Target, a DUF4138 domain-containing protein from Chryseobacterium: MKKILIFAFLLTISKAYSQTATISDSVKVENTNVSATEKHITISEKILKKKGWINNRNSFYTRGMLGFIKGIYSGDKKIFVLAEFRNTTNINYDIESISFLSNPIRNGVKQIEADEKIYVPVYQTEAESIDKKSTKRVVFAFEKFTISDDKNIILIMNELEGERTISLEIKPQYISKAEFIN

Starting design, a 68-residue minibinder: SSDLSPEDEERLRELLALYRELLIEYLEVKEARKEAGGGDEELIEAAKELAKEMQEVQEEMQEIMAAN

Co-folded model of the target and the binder:
Amino acid sequence: MKKILIFAFLLTISKAYSQTATISDSVKVENTNVSATEKHITISEKILKKKGWINNRNSFYTRGMLGFIKGIYSGDKKIFVLAEFRNTTNINYDIESISFLSNPIRNGVKQIEADEKIYVPVYQTEAESIDKKSTKRVVFAFEKFTISDDKNIILIMNELEGERTISLEIKPQYISKAEFIN
Amino acid sequence: SSDLSPEDEERLRELLALYRELLIEYLEVKEARKEAGGGDEELIEAAKELAKEMQEVQEEMQEIMAAN
């Protein structure tokens, strides 16, 4: 046992939180008891319908599963990641976990280092399974963050009661080129 | 701008630290399962429980952030 992968705290969030968004995110609940101002949910639904802008060559394949990072979007003081998973097999892929970790670019999706940061979404669309012979898209929303030029964020998806692990690079240039969405 | 109370900020830090510990254990279990060749029922169940705990921690973090 070794190779412990340990991260610095991202959610302390020095600057990822929005103060002025309290008009739309929290304080408005008191006034109207209406959550129609949950913009990140509406934005995520719009993103689910987009083709994306990241080339499919940024992909991962394992045992009939394919994964893609399709696009990165910025709005509502958040960063949104559009992922697409394709199951070309006759066996359902039930999702056990999806995690996001920083990693030096030199390592790609391998050798995740112990002191890397963990990124936890503030919201995500439904991600319970990818049915046999189907495609699923998932949007992950994060409080706004920056990342240094020498690190990726790695999406790691693990199968429930199975061995098919998908690892995807979210490159820093994708984040810096995030498409504005409102 | 952050509008979290000091208590909520501290709770989020605690939850993120817990999530990190759970994730480390989870990845260790997944690696041990590979080394054993897969199919080890105890390791399969351990991974499931850790993932469930991670999900619960993440949901609590999300609830705190949504309330603010």

The binder's two helices lie against target strands bearing Glu96, Leu101, Ile118, Val122 and Asn158, and against neighboring loops; a helical stretch near the target's N-terminus also borders the site. All structures and binding changes here are computed, not measured. Each mutant is compared with the parent sequence, the best design up to that point.

## Position 65

With tyrosine in place of Met65, does predicted binding stay the same? No, it increases. Methionine, late in helix 2, touches target Val122; tyrosine keeps that contact and reaches target Glu143, probably because its ring offers a broader surface. The pose also shifts, bringing binder Leu27 against target Ile112. The edit is carried forward.

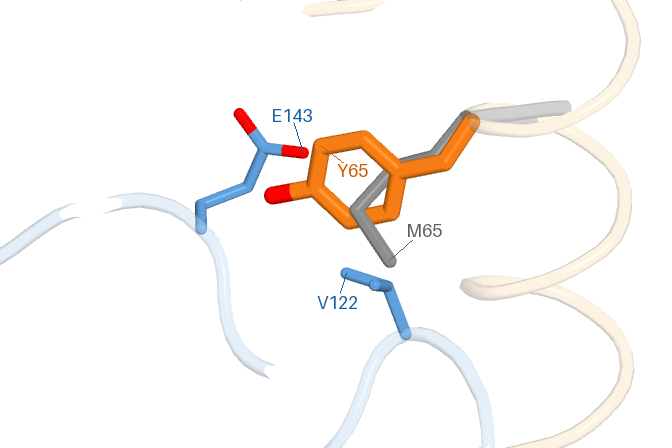
Tyrosine in place of Met65 beside target Val122 and Glu143, with the old side chain gray, the new one orange and target residues blue. Throughout, dashed lines are the polar contacts of just the one model drawn; some don't hold up in repeat predictions, and the text doesn't count them.

## Positions 27 and 53

Is the mutant with phenylalanine in place of Leu27 and glutamine in place of Glu53 predicted to bind better, worse or the same? Better. On helix 1, leucine meets only target Ile112, whereas phenylalanine also reaches Leu101 and Ile156. On helix 2, the previously free position 53 now grazes target Leu10, and the pose moves. Fuller hydrophobic packing is the likelier cause, though neither edit is tested alone. Both stay.

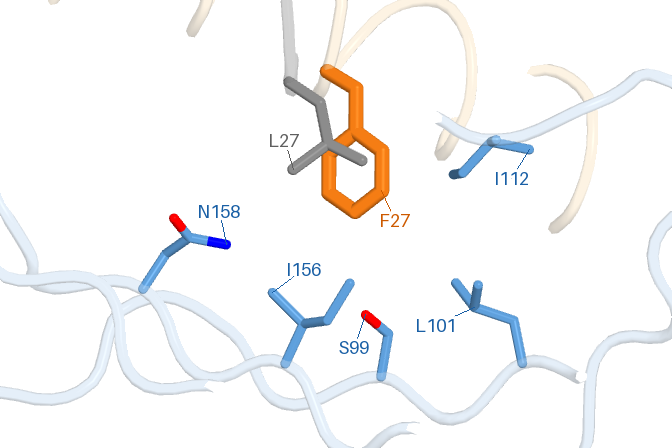
Phenylalanine in place of Leu27, with target Leu101, Ile112 and Ile156.

## Position 58

What happens to predicted binding with glutamate in place of Gln58? It weakens. This helix 2 position still lies against target Val120 but loses its hydrogen bond to target Gln124. Glutamate lacks the amide's hydrogen-bond donor and puts charge beside a nonpolar group, either of which could hurt. Gln58 stays.

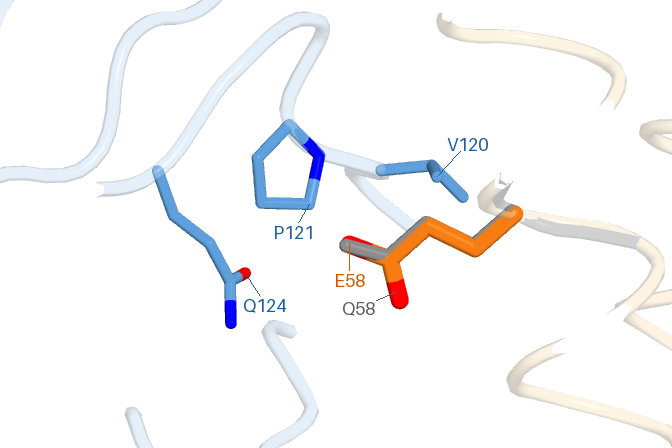
Glutamate in place of Gln58, near target Val120 and Gln124.

## Positions 30 and 54

With arginine in place of both Lys30 and Met54, is predicted binding unchanged? No, it rises. On helix 1, Arg30 preserves lysine's salt bridge to target Glu96 and contact with Asn158, adding a bridge to Glu163 and hydrogen bonds to the backbone of Glu159 and Gly162. On helix 2, methionine only brushes target Ser97, but Arg54 hydrogen-bonds to it and to the Ile98 backbone, while binder Tyr26 gives up its bond to Ser97. Arginine's many donors appear to suit this oxygen-rich surface. The edits share the credit, and both join the parent sequence.

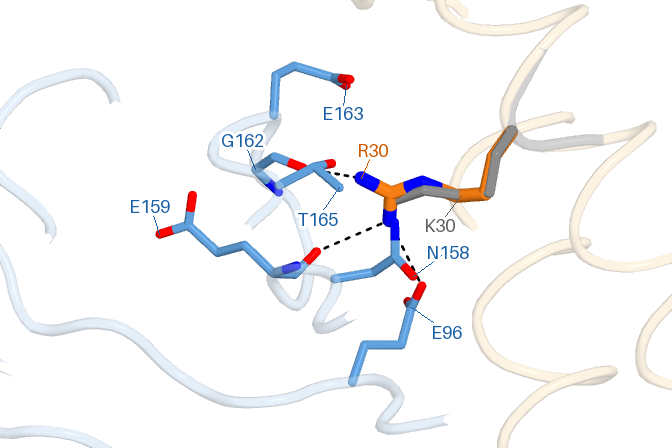
Arginine in place of Lys30, with target Glu96, Asn158, Glu159, Gly162 and Glu163.

## Positions 20 and 54

How does the mutant with tryptophan in place of Arg20 and serine in place of Arg54 compare? It is predicted to bind worse. On helix 1, tryptophan rests on target Glu116 and Ile118 but forfeits arginine's hydrogen bonds to the Glu113 and Glu116 backbone. Serine, apparently too short, loses touch with the target.

As the pose shifts, binder Tyr26 regains target Ser97 but leaves Asn158, binder Phe27 leaves target Ile112, and binder Arg30 loses its bridge to target Glu163. Either edit could be responsible, and both are dropped.

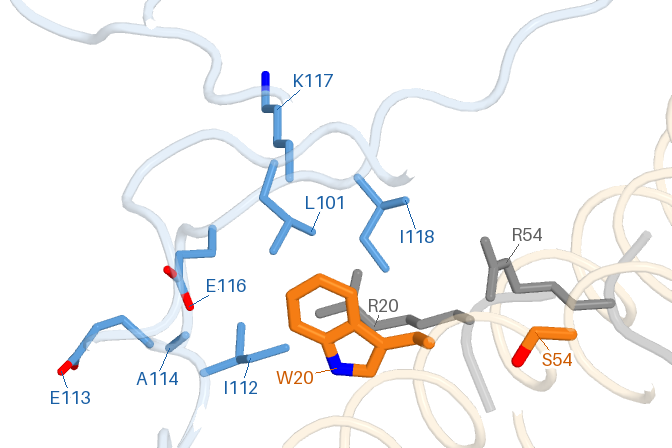
Tryptophan in place of Arg20 and serine in place of Arg54, with target Glu113, Glu116 and Ile118.

## Positions 19 and 56

What follows from valine in place of Tyr19 and aspartate in place of Glu56? Predicted binding hardly moves. Both shorter side chains loosen their contacts: position 19, on helix 1, with target Ile118 and Val120, and position 56, on helix 2, with target Tyr17. Binder Arg54 and Gln58 lose hydrogen bonds to target Ile98 and Gln124, respectively. A new bond from binder Glu60 to target Tyr17 may partly compensate, but the contacts do not fully explain the tie. Neither edit is kept.

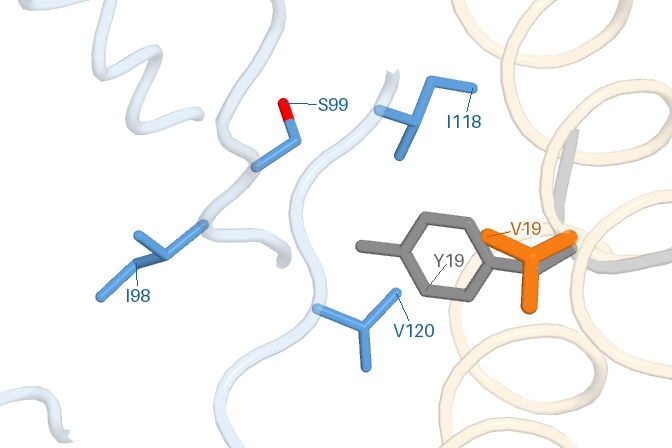
Valine in place of Tyr19, near target Ile118 and Val120.

## Positions 11 and 21

With lysine in place of Arg11 and aspartate in place of Glu21, does predicted binding hold? Yes, roughly. Both helix 1 edits preserve charge. Position 11 loses target Thr20, and position 21 is free either way. Binder Leu22 and Glu42 also part from target Ile13 and Lys3, suggesting that these contacts contribute little. The parent sequence stands.

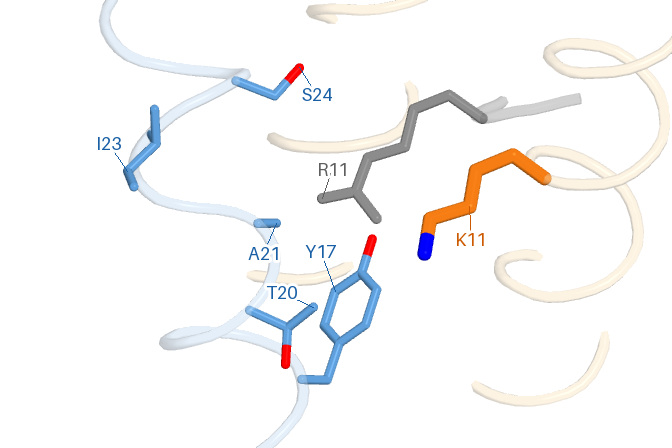
Lysine in place of Arg11, near target Tyr17 and Thr20.

## Position 33

Is the mutant with methionine in place of Arg33 better, worse or the same in the prediction? About the same. This helix 1 arginine hydrogen-bonds to the target's Gly162 backbone and pairs with Glu163. Uncharged methionine merely skims Glu163, and binder Arg30 loses its bridge there too. Perhaps water competes for these pairings, limiting their worth. Arg33 remains.

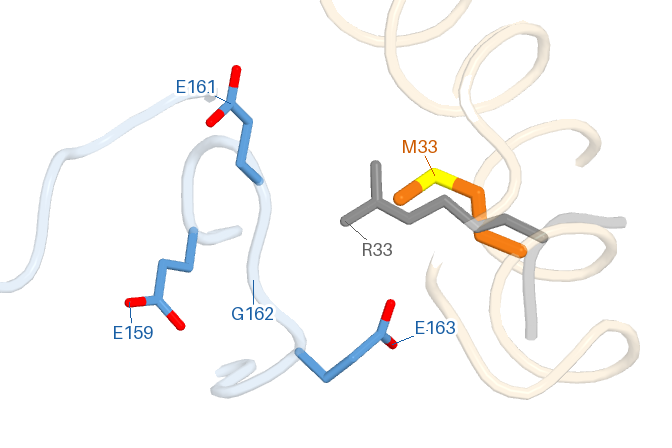
Methionine in place of Arg33, beside target Gly162 and Glu163.

## Positions 57 and 62

What happens with tryptophan in place of Val57 and tyrosine in place of Gln62? Predicted binding falls sharply. Both sit on helix 2. Tryptophan loses valine's contact with target Tyr17. Tyrosine lies against target Pro121, Val122 and Tyr123 but lacks glutamine's hydrogen bonds to the Pro121 backbone and Gln124.

The binder shifts: its Tyr26 gains hydrogen bonds to target Ser97 and Asn158, and its Arg54 to Ser99, but its Leu22, Glu25 and Val29 leave target Ile13, Phe9 and Ile6. One or both rings may be too bulky for the original pose. Both edits are discarded.

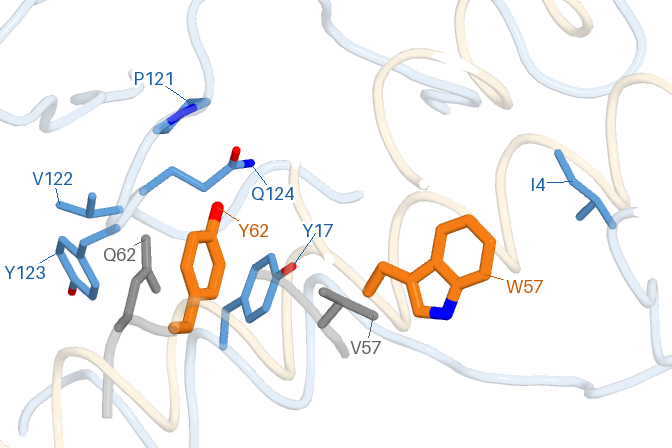
Tyrosine in place of Gln62 and tryptophan in place of Val57, with target Tyr17, Pro121, Val122 and Gln124.

## Positions 31 and 47

With glutamine in place of Glu31 and tyrosine in place of Ala47, does predicted binding stay level? No, it drops steeply, and no reliable pose emerges. In the parent sequence, Glu31 on helix 1 has no lasting partner, while Ala47 on helix 2 just reaches target Glu96. A large ring there could crowd the interface, but that is conjecture without a pose or separate edits. Neither is retained.

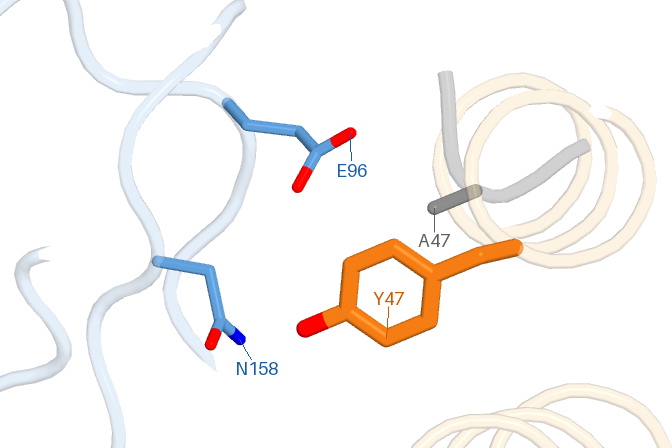
Tyrosine in place of Ala47, near target Glu96 and Asn158.

## Position 63

How does the mutant with methionine in place of Glu63 fare? Its predicted binding is about the same. Neither side chain engages the target from this helix 2 position, so the added hydrophobicity probably has nothing to work on. Binder Val57 slips off target Tyr17 at no apparent cost. Glu63 stays.

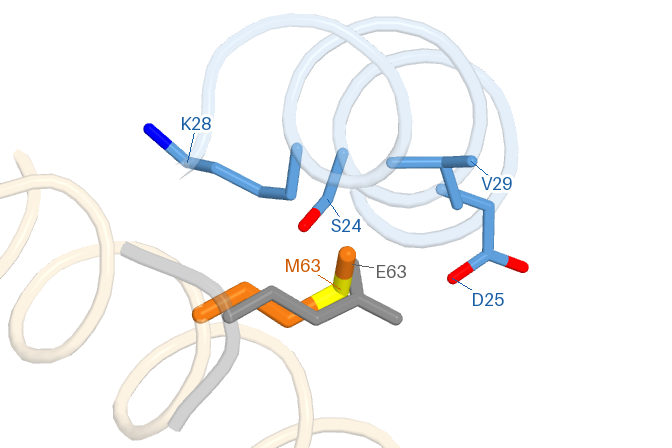
Methionine in place of Glu63, with target Ser24, Asp25, Lys28 and Val29.

## Position 57

What does isoleucine in place of Val57 do to predicted binding? Very little. Both branched side chains reach target Tyr17 from helix 2, so the extra carbon seems to be tolerated without helping. Binder Glu42 loses its bridge to target Lys3, and binder Arg54 its bond to the target's Ile98 backbone. Valine remains.

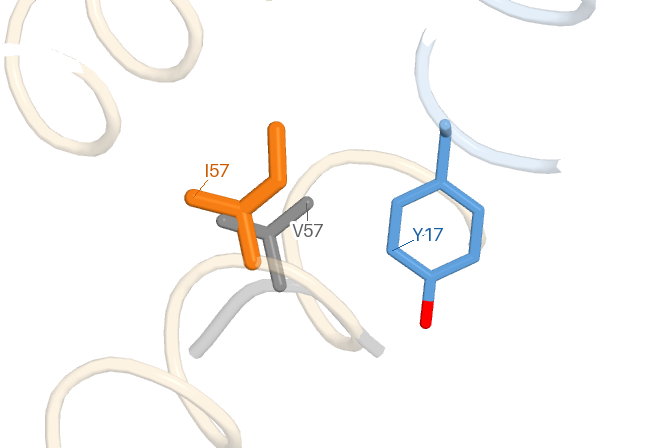
Isoleucine in place of Val57, beside target Tyr17.

## Positions 26 and 27

With threonine in place of Tyr26 and tyrosine in place of Phe27, is predicted binding preserved? No, it is far weaker, and the binder cannot be placed with confidence. On helix 1 of the parent sequence, Tyr26 hydrogen-bonds to target Glu96 and lies against Ser97 and Asn158, while Phe27 nestles among target Leu101, Ile112 and Ile156. Threonine probably leaves a gap, and the new tyrosine may push a hydroxyl into a nonpolar patch. Their effects cannot be separated, and both are dropped.

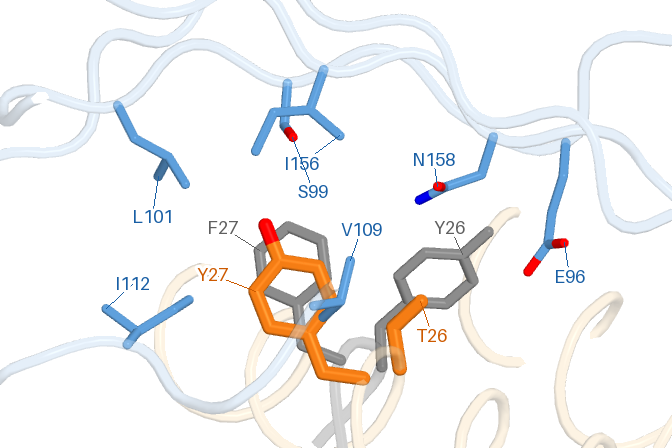
Tyrosine in place of Phe27 and threonine in place of Tyr26, with target Glu96, Leu101, Ile112, Ile156 and Asn158.

## Position 40

Is the mutant with asparagine in place of Asp40 expected to bind better, worse or the same? Much the same. This position in the loop between the helices has no persistent target contact in either form, so its charge seems unimportant. The parent sequence stands.

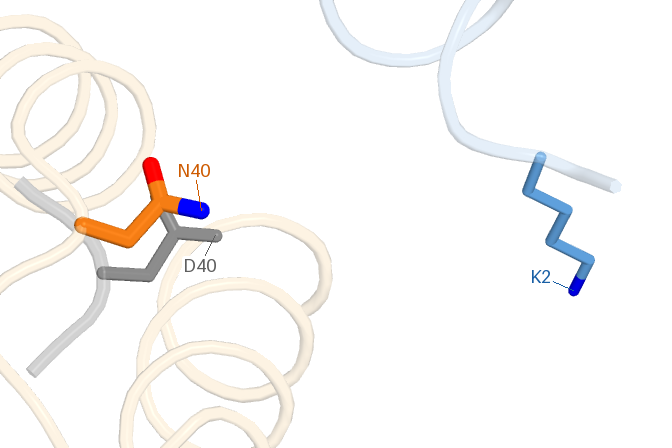
Asparagine in place of Asp40, with target Lys2.

## Positions 14 and 56

What happens with threonine in place of Glu14 and valine in place of Glu56? Predicted binding is roughly unchanged. Position 14, on helix 1, stays clear of the target. On helix 2, valine gives up glutamate's contact with target Tyr17, which appears dispensable. Neither edit is adopted.

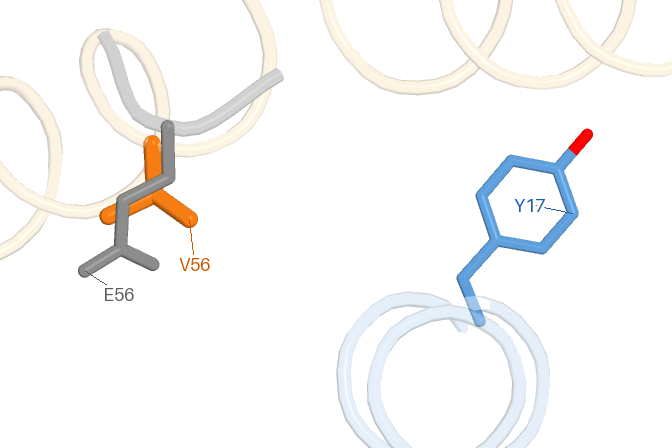
Valine in place of Glu56, near target Tyr17.

## Positions 25 and 56

With histidine in place of Glu25 and aspartate in place of Glu56, does predicted binding remain the same? Yes, approximately. Histidine on helix 1 meets target Phe9, and aspartate on helix 2 meets target Tyr17, as the glutamates do. Binder Glu60 again gains a hydrogen bond to target Tyr17. These aromatic neighbors seem to accept varied partners, and neither edit is kept.

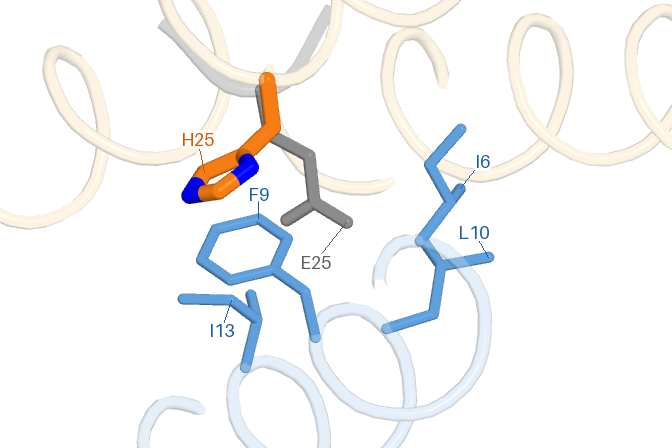
Histidine in place of Glu25, with target Ile6, Phe9, Leu10 and Ile13.

## What the target favors

The best design overall is the mutant that introduces Arg30 and Arg54 and inherits Phe27, Gln53 and Tyr65: SSDLSPEDEERLRELLALYRELLIEYFEVREARKEAGGGDEELIEAAKELAKQRQEVQEEMQEIYAAN

It is predicted to bind far better than the starting design, with a confidently modelled interface in which Gln53 now hydrogen-bonds to target Ser14.

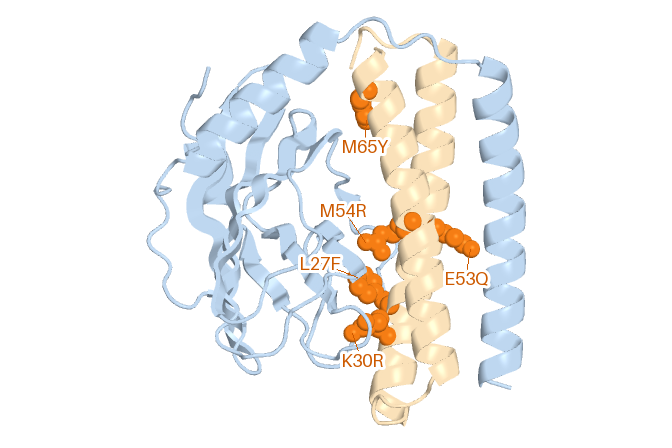
The final complex, with the target pale blue, the binder pale orange and side chains that differ from the start as orange spheres.

The predictions favor a nonpolar ring at binder position 27 against target Leu101, Ile112 and Ile156, with Tyr26 beside it at target Glu96, and tyrosine at 65 over target Val122 and Glu143. They favor long hydrogen-bond donors facing the target's acids and backbone: arginine at 30 for the region around Glu96 and Glu163, at 54 for Ser97 and Ile98, and at 20 for Glu113 and Glu116. Glutamines at 58 and 62 suit target Gln124. Only the preferences at 58 and 65 rest on single edits.

They disfavor glutamate at 58 and, judging from paired edits, large rings at 20, 47, 57 or 62, serine at 54, and threonine at 26 alongside tyrosine at 27. The edits tried at 11, 14, 19, 21, 25, 33, 40, 56 and 63 make little predicted difference.